Antibody Fv recognition of PZ12b

The target, bacterial PZ12b: MKLNLKKSFQKDFDKLLLNGFDDSVLKEVILTLRKKEPLPPPFKDHALKGVWKPYRECHIKPDVLLVYRVKDNVLTLVRLGSHSELF

The starting Fv, with heavy (HC) and light (LC) chains each numbered sequentially: VH: EVQLVESGGGLVQPGGSLRLSCAASGFTFSYYSMNWVRQAPGKGLEWVGEIQNYLGEGTTHYAESVKGRFTISRDDSKNSLYLQMNSLKTEDTAVYYCARLLGPGIRVRGKIVYYAPWGQGTTVTVSS VL: DIVMTQTPLSLSVTPGQPASISCKSSQSLVDSSGNTFLNWVLQKPGQSPQRLIYEVSNRDSGVPDRFSGSGSGTDFTLKISRVEAEDVGVYYCMQDYDLYTFGQGTKLEIK

Folding the sequences together gives this model.
Amino acid sequence: MKLNLKKSFQKDFDKLLLNGFDDSVLKEVILTLRKKEPLPPPFKDHALKGVWKPYRECHIKPDVLLVYRVKDNVLTLVRLGSHSELF
Amino acid sequence: EVQLVESGGGLVQPGGSLRLSCAASGFTFSYYSMNWVRQAPGKGLEWVGEIQNYLGEGTTHYAESVKGRFTISRDDSKNSLYLQMNSLKTEDTAVYYCARLLGPGIRVRGKIVYYAPWGQGTTVTVSS
Amino acid sequence: DIVMTQTPLSLSVTPGQPASISCKSSQSLVDSSGNTFLNWVLQKPGQSPQRLIYEVSNRDSGVPDRFSGSGSGTDFTLKISRVEAEDVGVYYCMQDYDLYTFGQGTKLEIK
């Protein structure tokens, strides 16, 4: 699956890096999603609704969410951060 | 100190090829998307293309004017960005800059500093 | 491609007087989270470009507070409250919503 990083995601990632974010779990989640494999239950992967349709979210950490989309064999990373920052 | 230094510019004939380099220092290069931007003599800025960071696995995007002729690559182990230019045309004559266009914050002595560094540029001249 | 249109293309200002530069995008630069992807870049004579303003109104570090950005959706403005000699150069708006596009540039001169 092709990978695309939205500008919003890149800005979110840079902000987390300034605060010492460990990217190891994020890398494993991205790899799993690119393989079209389901995320294990602890990641709480689910579809978003309303204005966030057709996006999905999962929990990289309890306080760090990944918002993403899969369309036409492209995995798009949209947002990365706490629930209060994103929603 | 954050630095971006371009090199490899020169004179080349139409239809020729040239490879530009950009050496980065003062930041963790692999974490950031990098861009090439060009400026023809007496003209404005034109975005050429981007290469995404290690999370994006080096995915590239190009302006239509260069798509199929230019290839951006990076070597994160050498903190280096490259632009391979093939099938050069006279309209590719420009100063070429490497830059971080998103320009997030970095920490300087505990304080967050926001800026988007640009290199000094390297000149490419395509003429007969 | 998103087209960025600047007006005026050239501006001559007496020192101490205000200046205003308009930038219009061919489509909205606002994402689903309400973020607006508009930046201002200055190229001083003989220098590389430097970003002044990101996300419409946020000044980069070291940018004087006489520079202010405003706008929404498709219409944006850069204002300089009191132009100084060091402000001469070419000002570009740049969108980073979908890839990157620069406006044509506005040349600011002191008269």

All structures and binding outcomes described here were computed, not measured.

1. The variant with HC G56R, HC P104A and LC S33P was predicted to be a severely compromised binder, and the starting design was kept. HC G56 had grazed target L3 and L5, HC P104 had lain near target D14, and LC S33 had hydrogen-bonded to target R79. The variant could not be placed reliably, so no single change could be blamed.

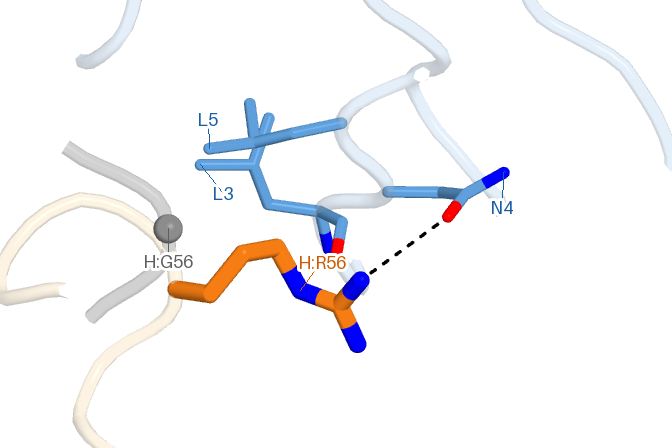
HC G56R beside target L3, N4 and L5, with the old side chain gray, the new one orange and target residues blue. Throughout, dashed lines are the polar contacts of just the one model drawn; the discussion ignores those that don't recur across predictions.

2. As a variant of the starting design, HC E57D with LC S32R and LC F37H was a far stronger predicted binder, and all three changes were carried forward. In CDR-L1, arginine reached beyond the serine to lie against target W52 and Y55, hydrogen-bonding to Y55 and the V51 backbone. Histidine traded phenylalanine's packing on target K7 and S8 for a hydrogen bond to K11, while the shorter HC acid kept its salt bridge to target R34. The added LC contacts plausibly helped, though no change was isolated.

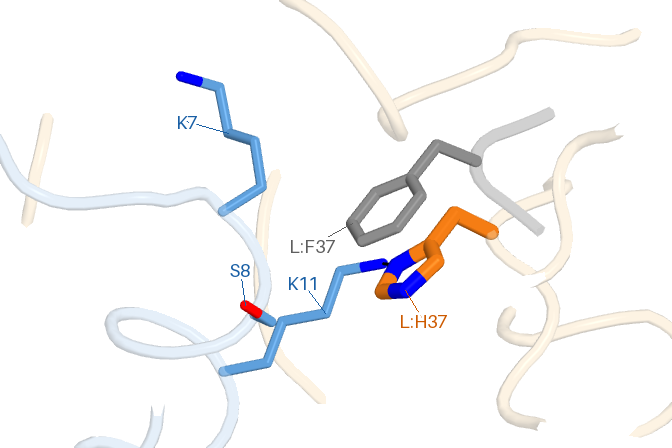
LC F37H beside target K7, S8 and K11.

3. When HC L55W was introduced, predicted binding weakened sharply. This CDR-H2 leucine had rested against target F9 and F13. Tryptophan gave no dependable complex, suggesting that the hydrophobic patch could not accommodate its larger ring system.

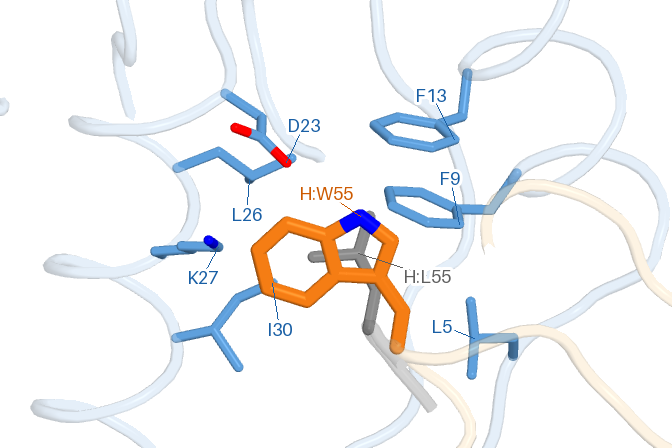
HC L55W among target F9, F13, L26 and I30.

4. For HC L102Y with LC D96E, the prediction was essentially unchanged binding, and neither was adopted. Tyrosine kept leucine's contacts with target K7 and Q10 but not K11, while glutamate preserved the K11 salt bridge and lay against both lysines. Retaining bulk at one position and charge at the other apparently sufficed.

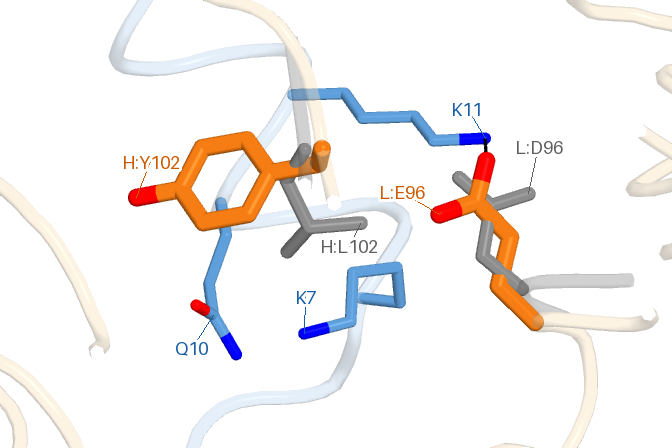
HC L102Y and LC D96E beside target K7, Q10 and K11.

5. The variant with HC N53Y, HC R100Y and LC S33V was modelled as a poorer binder. HC Y53 gained packing on target L5 and F13, but the HC R100 salt bridge to target D14 became a hydrogen bond. Valine lost serine's hydrogen bonds to target R79 and the L86 backbone, and HC E50 and Q52 also lost polar contacts. The added packing seemingly did not repay these losses.

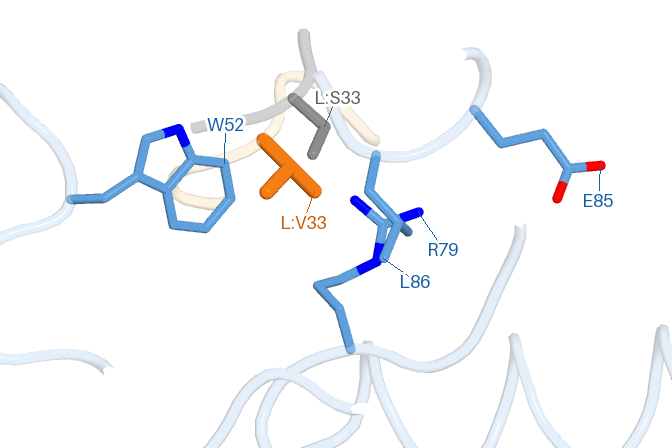
LC S33V near target W52, R79 and L86.

6. Relative to the best design so far, LC S33D was a far weaker predicted binder. Aspartate formed a salt bridge with target R79 but gave up serine's packing and backbone hydrogen bond at target L86. Other losses included LC R32 packing on target W52 and the HC E50 salt bridge to target K7. A small neutral hydroxyl appeared to suit this site better than a complementary charge.

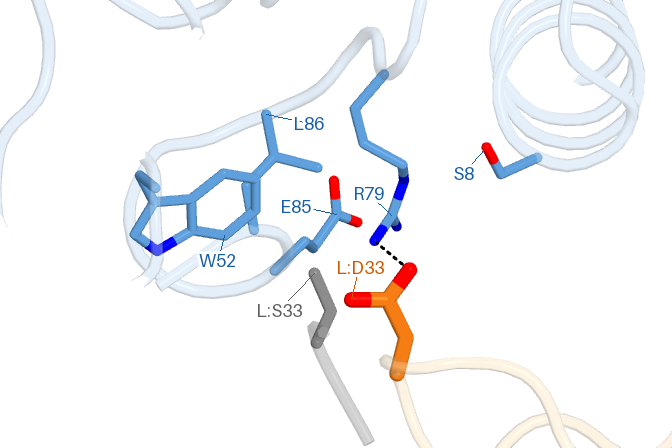
LC S33D near target R79, E85 and L86.

7. With HC S33Q and HC E50D introduced, computed binding weakened. Glutamine touched target Q10 without serine's hydrogen bond, and aspartate, presumably too short, lost the salt bridge to target K7. New hydrogen bonds from HC Y31 and N53 to target Q10 evidently did not compensate.

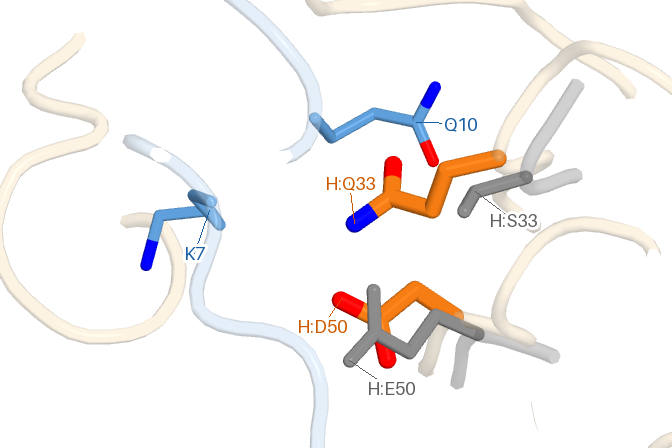
HC S33Q and HC E50D beside target K7 and Q10.

8. For HC R107I, the prediction was much weaker binding. The CDR-H3 arginine had both packed against target L18 and hydrogen-bonded to its backbone near the end of a helix. Isoleucine contacted target L17 and L18 but had no side-chain donor, a likely cause of the decline.

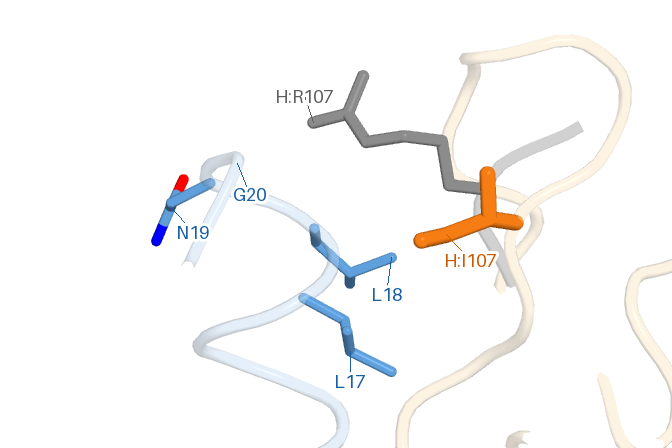
HC R107I beside target L17, L18 and N19.

9. The variant with HC Y31D, HC Q52L and LC S33G was predicted to be a compromised binder. HC D31 still touched target L17, and HC L52 still touched target L5, although glutamine's hydrogen bonds to N4 and the L5 backbone were gone. Glycine lost serine's bonds to target R79 and L86. The cost could not be divided among the three.

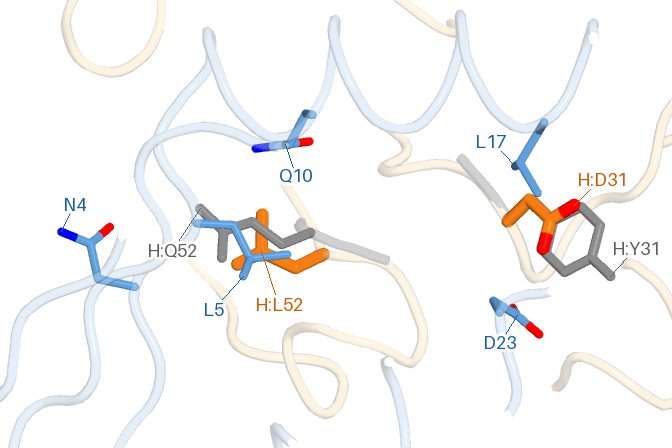
HC Q52L and HC Y31D with target N4, L5 and L17.

10. As a variant of the best design so far, HC L102G with LC S33G was a much weaker predicted binder. The changes removed a leucine lying across target K7, Q10 and K11 and the serine bonded to target R79 and L86. No reliable complex emerged, perhaps because the glycines both removed contacts and loosened the loops.

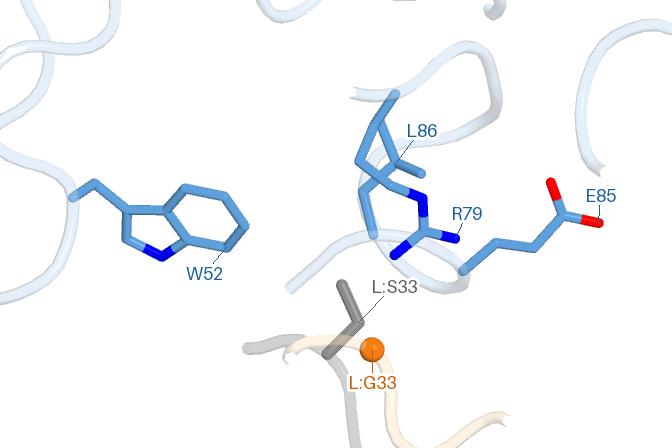
LC S33G near target R79 and L86.

11. When HC G56Q and HC G105L were introduced, predicted binding fell steeply. The first glycine had only brushed target L3 and L5, and the second target L18. The variant's placement was uncertain, and such slight contacts did not explain the result; limited room or a need for glycine's backbone freedom might have.

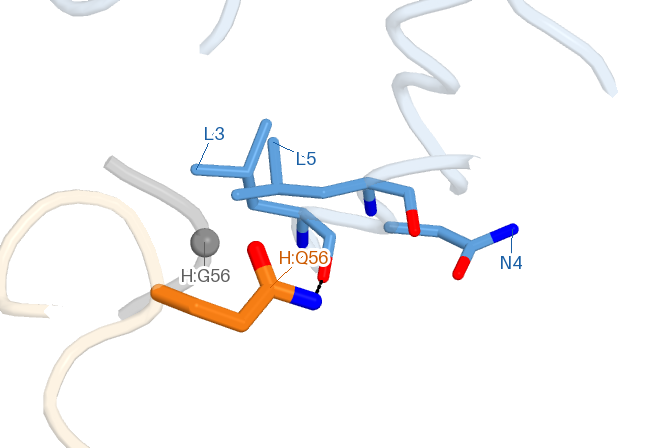
HC G56Q beside target L3, N4 and L5.

12. For HC R107I with LC H37Y, the prediction was weakened binding. Isoleucine again lost the bond to the target L18 backbone, while tyrosine lay against target K7 and K11 without histidine's hydrogen bond. The decline was smaller than with HC R107I alone, so tyrosine may have partly compensated, perhaps through an accompanying salt bridge between LC E55 and target K11.

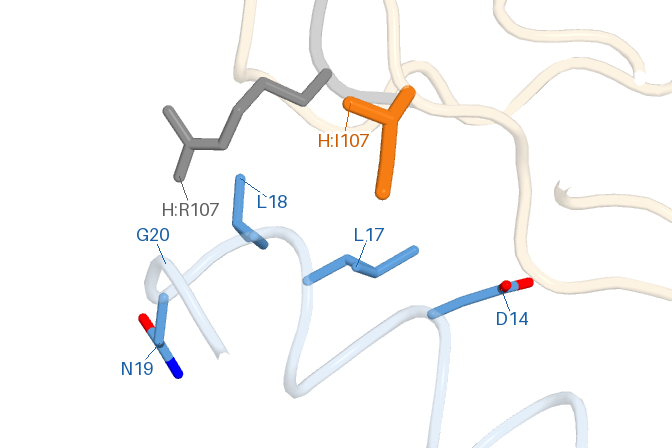
HC R107I near target D14, L17 and L18.

13. The variant with HC Q52I and HC I106A was modelled as an improved binder and became the best design so far. Isoleucine kept the packing on target L5 while shedding glutamine's hydrogen bonds. HC position 106 remained marginal to target L18, but nearby HC P104 gained packing on target D14 and L18. Either a better nonpolar fit at L5 or a resettled CDR-H3 could have been responsible.

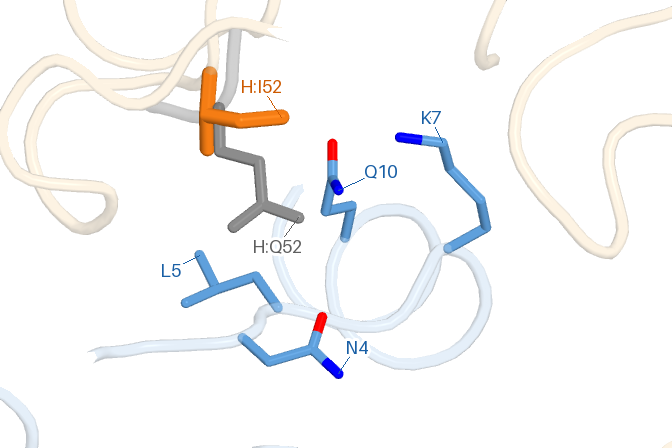
HC Q52I beside target N4 and L5.

14. Against the best design so far, HC Y32E with LC D96N was a far weaker predicted binder. Tyrosine had rested on target D14, and aspartate had paired with target K11. Placing an acid beside D14 and neutralizing K11's partner could both have hurt, but there was no trustworthy structure to confirm this.

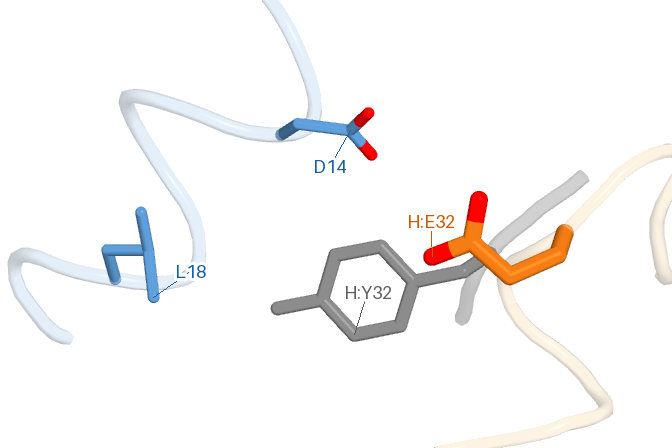
HC Y32E near target D14 and L18.

15. With HC Y31L, HC A106V and LC R32Y introduced, computed binding weakened. Leucine still met target L17, and valine only grazed target L18. LC Y32 stayed against target W52 and Y55 but lost the V51 backbone bond, and HC P104 lost its packing on target D14. The contacts singled out no cause.

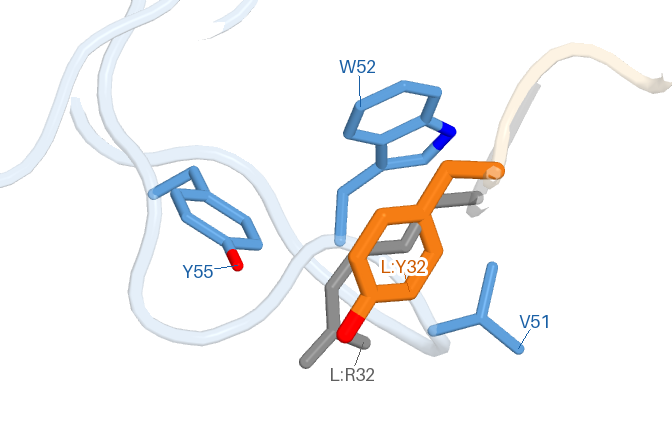
LC R32Y beside target V51, W52 and Y55.

16. For LC D96Q, the prediction was greatly weakened binding. The CDR-L3 salt bridge to target K11 became a hydrogen bond, and HC R107 lost its bond to the target L18 backbone. A new bridge from LC E55 to K11 did not make up the difference. Alongside the tolerated glutamate of trial 4, this pointed to a need for negative charge at LC position 96.

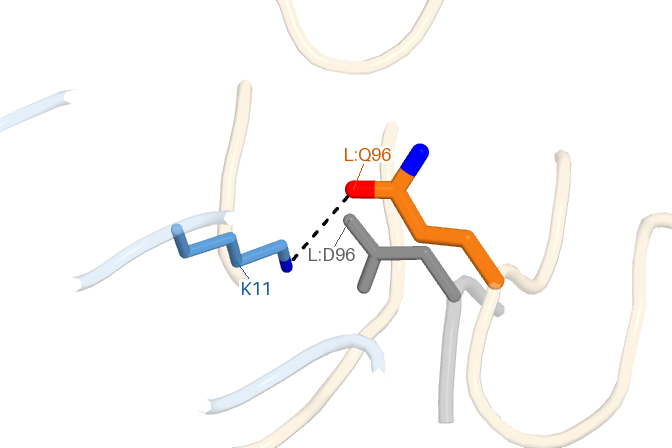
LC D96Q beside target K11.

17. Variant LC R32L was predicted to be an improved binder and was carried forward. Leucine retained the packing on target W52 and Y55 and gave up the V51 backbone hydrogen bond. That bond was apparently dispensable, and leucine may have covered the aromatic pair without the cost of partly burying a charge.

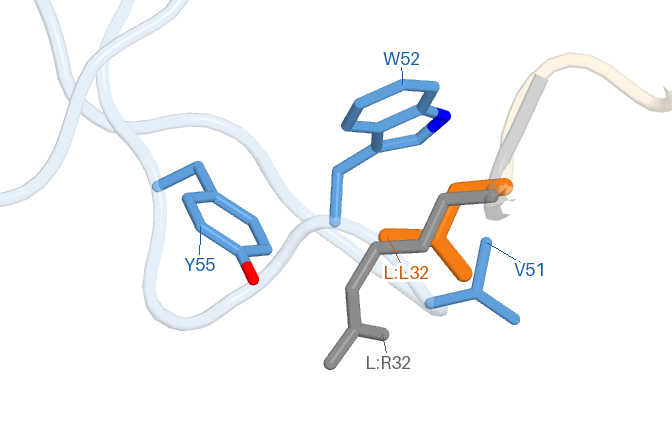
LC R32L beside target V51, W52 and Y55.

18. As a variant of the best design so far, HC Y31L with LC L32R and LC L99G was a far weaker predicted binder. Arginine restored the target V51 backbone bond, HC L31 still touched target L17, and LC position 99 remained peripheral to target K7. HC R107 lost a hydrogen bond to target N19. Reversing trial 17 probably explained part of the decline, with the other changes' shares unresolved.

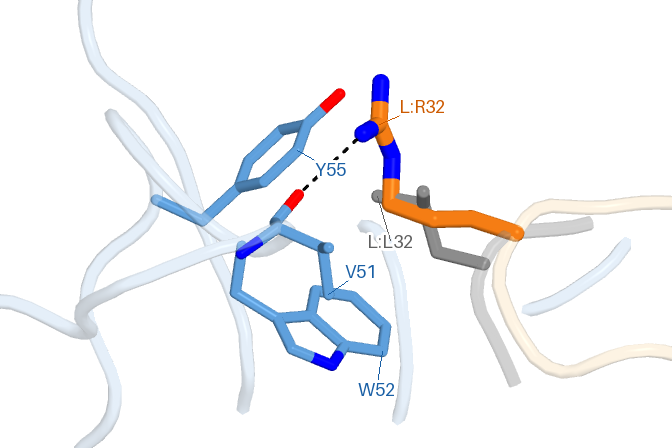
LC L32R beside target V51, W52 and Y55.

The best design overall came from trial 17 and differed from the start by HC Q52I, E57D and I106A and LC S32L and F37H. Its interface was confidently modelled, and it was predicted to bind far better than the starting Fv.

Its sequence: VH: EVQLVESGGGLVQPGGSLRLSCAASGFTFSYYSMNWVRQAPGKGLEWVGEIINYLGDGTTHYAESVKGRFTISRDDSKNSLYLQMNSLKTEDTAVYYCARLLGPGARVRGKIVYYAPWGQGTTVTVSS VL: DIVMTQTPLSLSVTPGQPASISCKSSQSLVDLSGNTHLNWVLQKPGQSPQRLIYEVSNRDSGVPDRFSGSGSGTDFTLKISRVEAEDVGVYYCMQDYDLYTFGQGTKLEIK

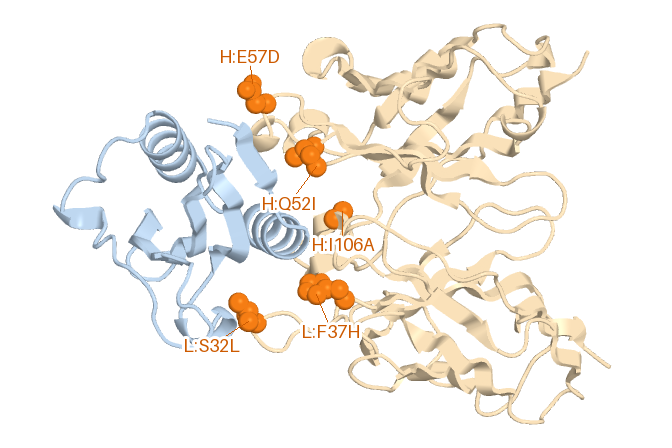
The final complex, with the target pale blue, the binder pale orange and side chains that differ from the start as orange spheres.

Against PZ12b, the predictions favored acids facing the target's basic residues: HC E50 at K7, HC D57 at R34, and aspartate or glutamate at LC position 96 for K11. They favored medium-sized aliphatic side chains on the target's nonpolar patches, with HC I52 on L5, HC L55 on F9, F13 and I30, and LC L32 on W52 and Y55. A bulky residue at HC position 102 covered target K7 and Q10. The preferred hydrogen-bonding groups included HC R107 at target L18 and N19, LC S33 at target R79 and L86 and, on less direct evidence, HC S33 at target Q10 and LC H37 at target K11.

The predictions most clearly disfavored tryptophan at HC 55, isoleucine at HC 107, aspartate at LC 33 and loss of charge at LC 96. Variants that replaced HC G56 or stripped HC L102 to glycine also fared badly, although these changes were tested only in combination with others.